Engineer: The target is a nucleotidyltransferase domain-containing protein from a Planctomycetota bacterium: MYMKEFSTELLNEITKRLAESIHPERIYLFGSHAAGNADDDSDVDLLAVVPDTDRSTREIAIEGRSSLSDFLISFDLIVCTKSQFDRYVDVKNTIMNEVLCDGRLVYGS

The starting design is an 83-residue minibinder: SNNATVYALIRGVPFIVPIRDGVLTSDRPPDPVLGLGDFEVELDPDILRRIRAGEDVIFTATVRDINGEPVEVEFEVLREYRR

Where does it sit?

Analyst: Its second strand runs along the target's Asn93 to Ile95, joined by backbone hydrogen bonds. Binder Tyr7, on the first strand, lies among target Phe30, Asp45, Asp76, Ile78 and Ile95, while binder loops reach the surrounding surface. The structures are computed rather than measured, as is every verdict on whether a mutation strengthens, weakens or maintains binding.

Engineer: What does R79G do to this binder?

Analyst: It scores above the starting design and becomes the reference. Binder Arg79, in a loop, forms salt bridges with target Asp43 and Asp76, whereas glycine makes no steady contact. However, binder Tyr81 now settles against target Phe30 and Gly31. A more flexible loop may find a fit worth more than those charge pairs.

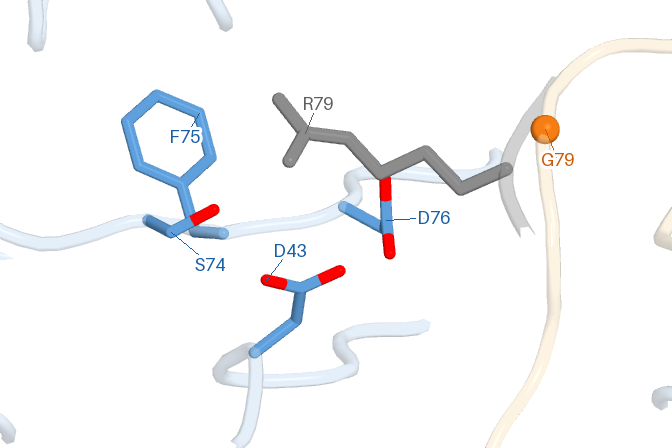
R79G near target Asp43 and Asp76, with the old side chain gray, the new one orange and target residues blue. Throughout, dashed lines are the polar contacts of just the one model drawn; a bond that most other predictions lack is treated as absent in the text.

Engineer: How about Y7F/V33I/R83S?

Analyst: The combination is predicted to be neutral, so the reference stays. Binder Phe7 keeps its packing but lacks the hydroxyl that bonds to target Asp45. In the binder's loops, Ile33 retains target Tyr88 and exchanges Val91 for Arg87, while Ser83 gives up the salt bridge to target Glu98. Neither polar link looks indispensable, though the mutations could offset one another.

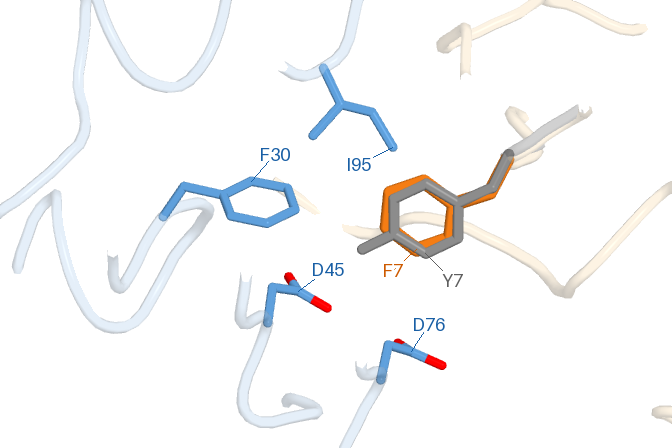
Y7F among target Phe30, Asp45, Asp76 and Ile95.

Engineer: And P14L, on the second strand?

Analyst: It is expected to hurt badly. Binder Pro14 nestles against target Ile78, Ile95 and Met96. Leucine preserves the backbone hydrogen bond to Ile95, but packs against that residue alone. Binder Gly12 also loses its backbone bond to target Gln84, and binder Glu76 its packing against target Arg58. Proline's compact ring seems to fit where a longer, branched side chain cannot.

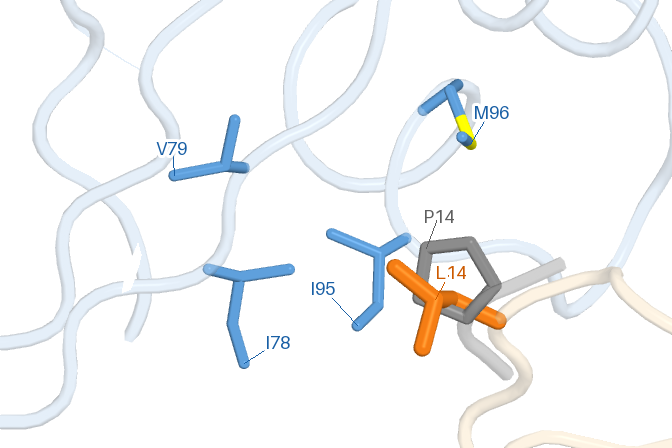
P14L beside target Ile78, Ile95 and Met96.

Engineer: What happens when R28E reverses a loop charge?

Analyst: It outperforms the reference in silico and is carried forward with R79G. Binder Arg28 lies against target Lys92, putting two positive charges together. Glutamate replaces that likely repulsion with a salt bridge, a plausible source of the gain.

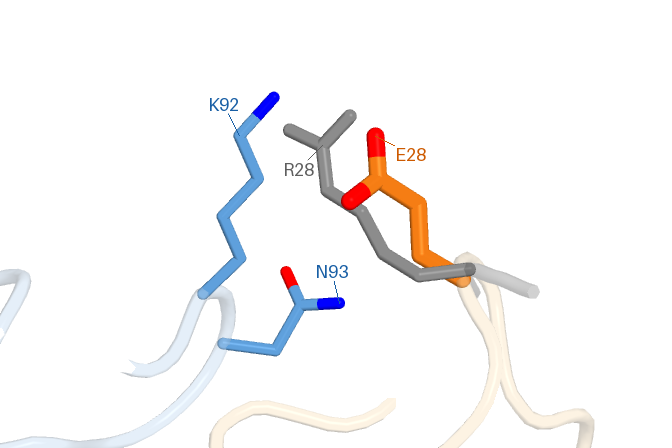
R28E next to target Lys92 and Asn93.

Engineer: What about F15H/D31G/E76K?

Analyst: This mutant scores far below the reference, and its placement is too uncertain to describe new contacts. In the reference, binder Phe15 rests on target Asn93 and Thr94, binder Asp31 touches target Val91, and binder Glu76 pairs with target Arg58. Lysine would face a like charge there, but any of the three mutations could contribute.

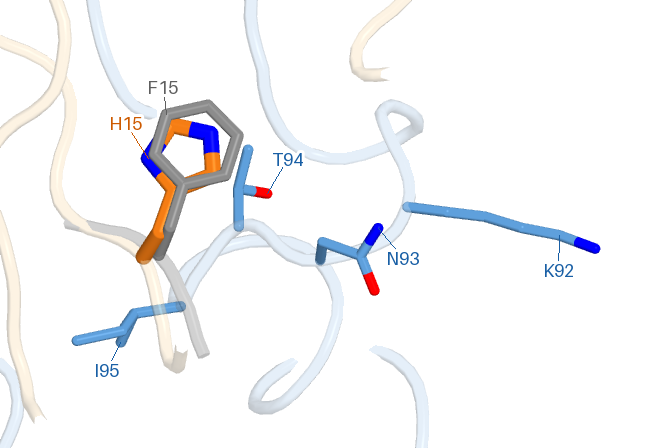
F15H with target Lys92, Asn93, Thr94 and Ile95.

Engineer: How does V33E fare?

Analyst: It is predicted to be neutral and is not kept. Binder Val33 leans on target Arg87 and Tyr88. Glutamate makes a salt bridge with Arg87 and leaves Tyr88, which binder Asp31 now touches. Meanwhile, the bridge between binder Glu28 and target Lys92 disappears, so the gains and losses may cancel.

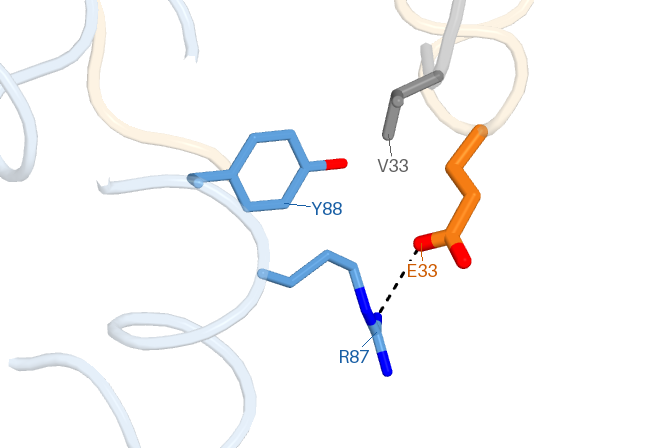
V33E beside target Arg87 and Tyr88.

Engineer: And R82K, near the end of the chain?

Analyst: It scores level with the reference, which stands. Both versions of this binder loop residue make a backbone hydrogen bond with target Ser32. Lysine adds a salt bridge to target Asp39, while binder Val33 loses contact with target Arg87. Exposed charge pairs compete with water and often add little.

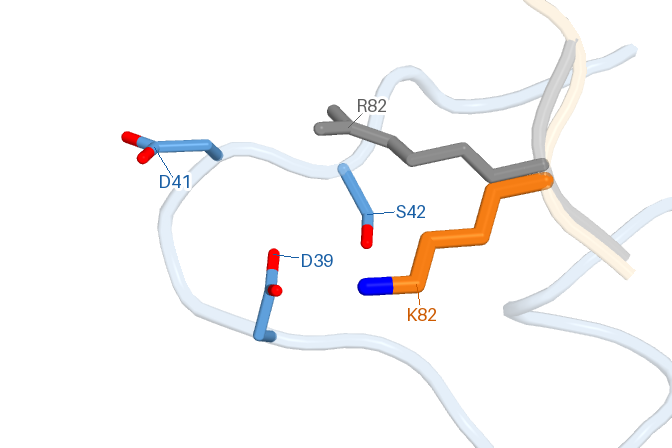
R82K near target Asp39, Asp41 and Ser42.

Engineer: What does G37A do?

Analyst: It is expected neither to help nor to hurt, and is set aside. Neither glycine nor alanine touches the target steadily, and this binder loop apparently has room for a methyl group.

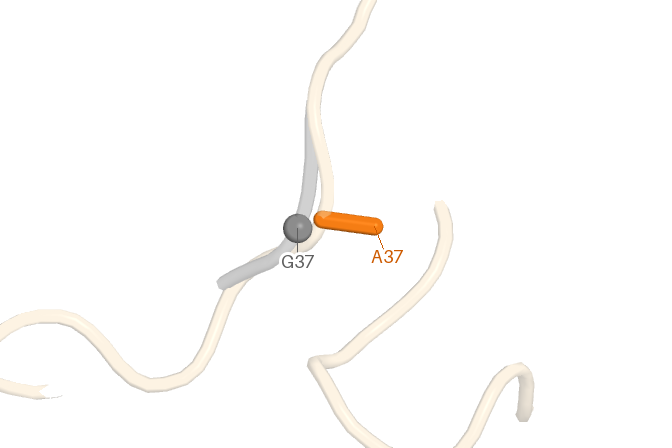
G37A, with no target residue close enough to draw.

Engineer: What about S26L, also in a loop?

Analyst: It performs about the same in silico, leaving the reference unchanged. Binder Ser26 has no steady target contact, whereas leucine reaches target Asn93. A hydrophobic side chain may gain little from that polar neighbor.

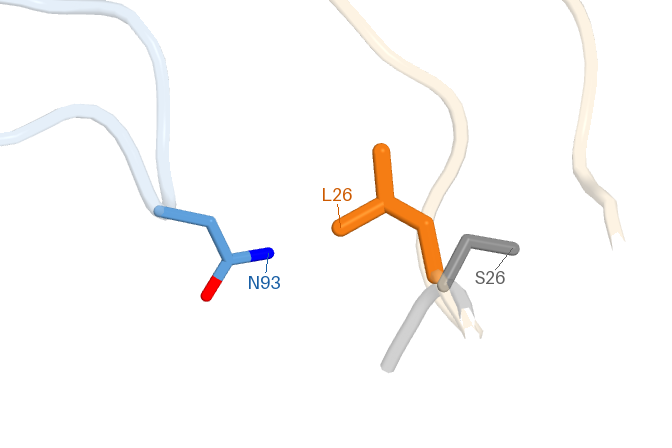
S26L beside target Asn93.

Engineer: How does V13I/F15Y/E28D compare?

Analyst: It is predicted to be neutral and is not adopted. On the binder's second strand, Ile13 still meets target Tyr88, and Tyr15 still covers target Asn93 and Thr94. The shorter binder Asp28 only grazes target Lys92, losing the salt bridge, and binder Gly12 loses its bond to target Gln84. These conservative swaps appear tolerable as a group.

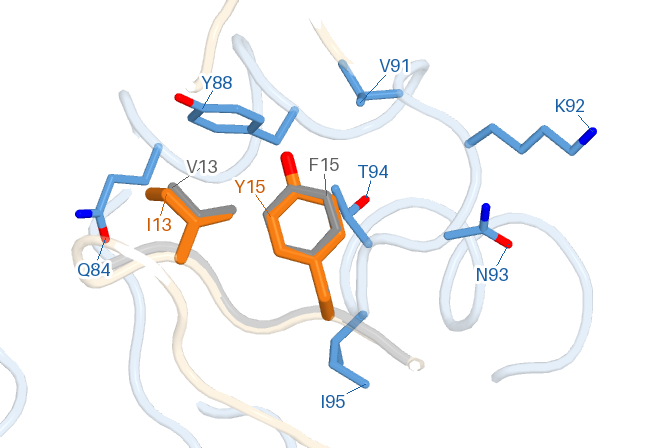
F15Y and V13I near target Tyr88, Asn93 and Thr94.

Engineer: And F15R/E76T/R82K?

Analyst: It underperforms by a wide margin in silico. Binder Arg15 still lies on target Asn93 and Thr94, but Thr76, on the binder's sixth strand, cannot maintain the salt bridge to target Arg58. Binder Lys82 loses the backbone bond to target Ser32. Elsewhere, binder Glu28 loses its bridge to target Lys92, while binder Asp56 gains one to target Arg65. Since R82K alone is predicted to be neutral, suspicion falls on positions 15 and 76, though their effects cannot be separated.

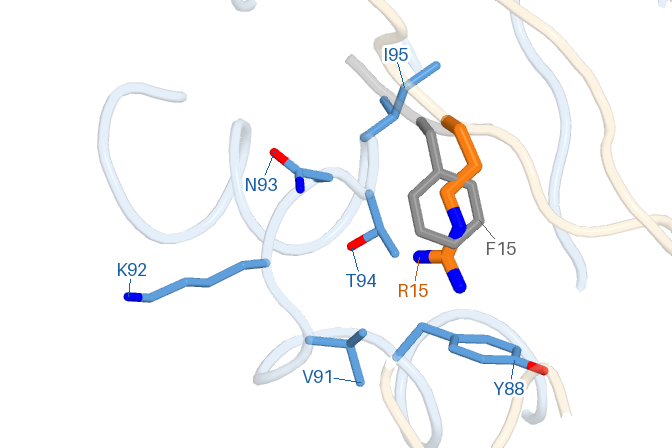
F15R near target Lys92, Asn93 and Thr94.

Engineer: What comes of I16M/L34F/Y81Q?

Analyst: The set is predicted to be beneficial, and all three mutations join the reference. Binder Met16 keeps isoleucine's backbone bond to target Asn93 and its packing on Ile95 and Glu98. Binder Phe34 presses against target Tyr88, which leucine only brushes, so two aromatic side chains now meet. Binder Gln81 lies against target Asp43, giving up tyrosine's contacts with Phe30, Gly31 and Glu98.

The pose also shifts. Binder Val33 gains target Val91, and binder Asp56 pairs with target Arg65. Binder Arg83 loses its bridge to target Glu98, and binder Glu28 now packs against target Lys92 without a salt bridge. No single mutation can be credited.

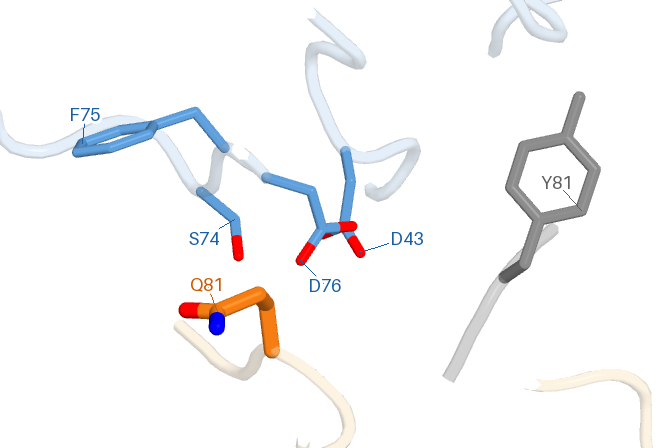
Y81Q near target Asp43 and Asp76, with the old binder laid onto the new pose.

Engineer: What about L9S/F34L/Q81Y, which includes two reversions?

Analyst: It scores below the new reference. Binder Leu34 again scarcely reaches target Tyr88, and Tyr81 moves from target Asp43 to Gly31 and Ser32. Binder Arg82 gains backbone bonds to target Ser32 and Ser42, but binder Glu28 and Asp31 lose their packing on target Lys92 and Val91. Position 9, on the binder's first strand, has no steady target contact either way. Serine there could still affect the fold, so the reversions cannot take all the blame with any certainty.

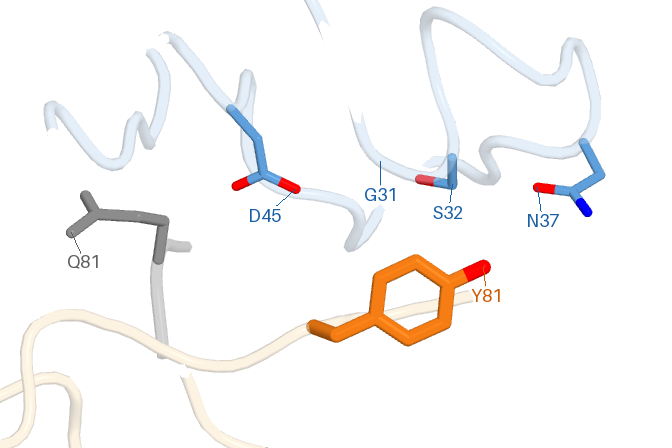
Q81Y near target Gly31 and Ser32, with the old binder laid onto the new pose.

Engineer: How does F15Y/D31N/G79A do?

Analyst: It is predicted to be strongly deleterious. Binder Tyr15 retains target Asn93 and Thr94, but Asn31 all but leaves target Val91, and Ala79 loses glycine's faint contact with target Asp76. Binder Gln81 gains a backbone bond to target Asp43, while binder Val33 loses target Val91 and binder Asp56 its bridge to target Arg65. F15Y appears in an earlier neutral combination, which points tentatively toward the two loop mutations.

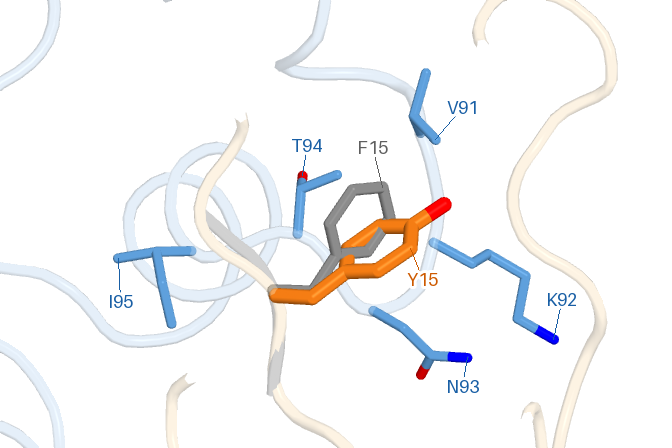
F15Y beside target Asn93 and Thr94.

Engineer: What does S26L do on the current reference?

Analyst: Here it is expected to hurt. Leucine again reaches target Asn93, where serine has no steady contact, but binder Val33 now loses both target Tyr88 and Val91. In the shifted pose, the new contact may come at the expense of packing farther along the chain. A neutral verdict need not transfer between backgrounds.

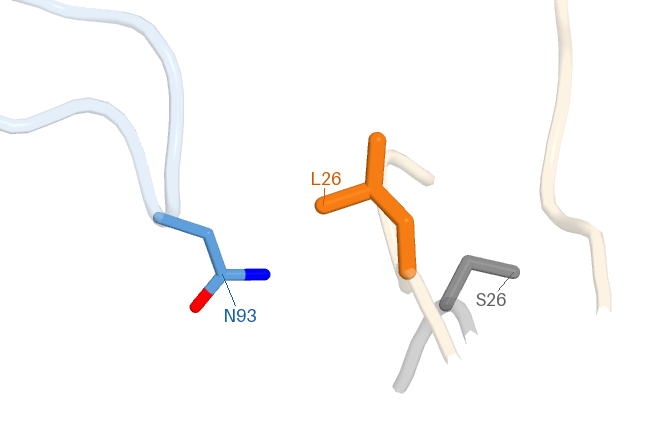
S26L next to target Asn93.

Engineer: And L9A on its own?

Analyst: It scores far below the reference. Neither leucine nor alanine at binder position 9 touches the target steadily, and the loss of binder Val33's contact with target Val91 hardly explains so large a drop. Leucine may support the binder's own structure, which would also fit the decline in the mutant carrying L9S.

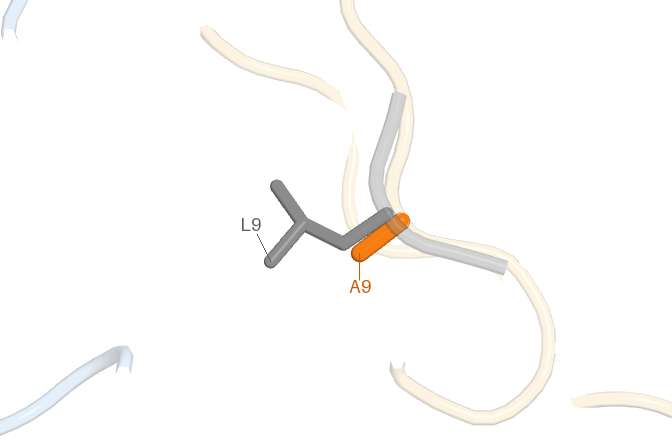
L9A, with no target residue within drawing range.

Engineer: What about its neighbor, with A8L?

Analyst: That mutation is expected to hurt substantially. Binder position 8 has no steady target contact before or after, yet binder Glu28 loses its packing on target Lys92, Asp56 its bridge to target Arg65, and Glu76 its packing on target Arg58. The cause is not evident from these contacts, but extra bulk may distort the sheet that positions them.

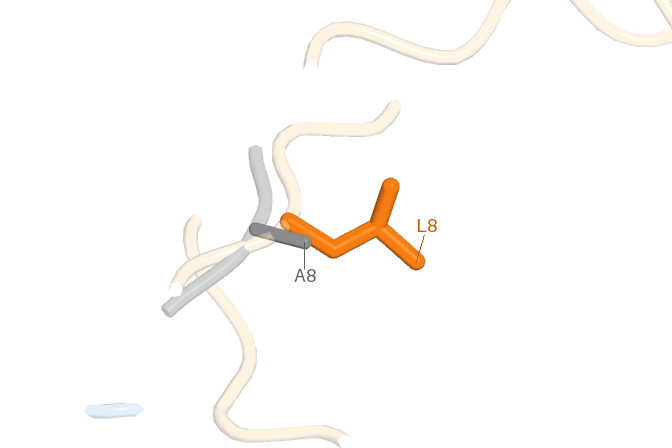
A8L, with no target residue near enough to be shown.

Engineer: Which design comes out best overall?

Analyst: The one carrying I16M/R28E/L34F/R79G/Y81Q, which scores far above the start and has a confidently predicted interface: SNNATVYALIRGVPFMVPIRDGVLTSDEPPDPVFGLGDFEVELDPDILRRIRAGEDVIFTATVRDINGEPVEVEFEVLGEQRR

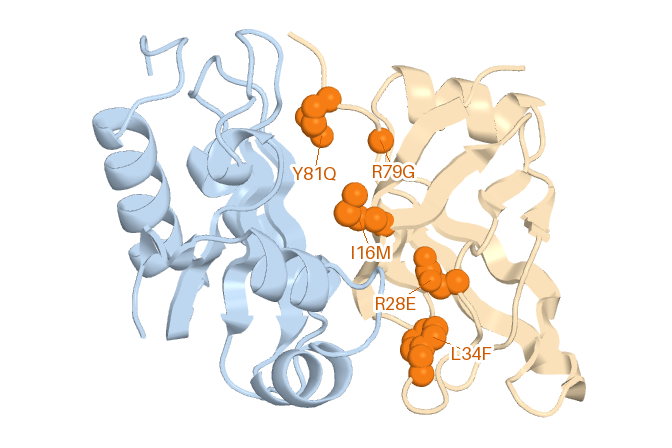
The whole final complex, with the target pale blue, the binder pale orange and side chains that differ from the start as orange spheres.

Engineer: So what does this target want from a binder?

Analyst: The predictions favor a strand that bonds through its backbone to target Asn93 and Ile95. Along it, the binder presents compact Pro14 to target Ile78, Ile95 and Met96, an aromatic residue at 15 to Asn93 and Thr94, and a hydrophobic one at 16 to Ile95 and Glu98. Beside the strand, an aromatic ring at binder position 7 covers target Phe30 and Ile95, with its hydroxyl apparently optional.

Around that center, they favor acidic residues at binder positions 28 and 76, facing target Lys92 and Arg58, and a glycine at 79. Binder Val13, Asp31, Val33 and Phe34 cover the target's Tyr88 and Val91 patch. Phe34, Met16 and Gln81 are supported only as a set, and the evidence for Phe15, Asp31 and Glu76 also comes from combinations.

The predictions disfavor leucine at binder position 14, arginine facing target Lys92 and, in the final pose, leucine at 26. They also argue for keeping binder Ala8 small and Leu9 large and hydrophobic, although neither steadily touches the target. An added salt bridge or contact is not enough by itself to improve predicted binding.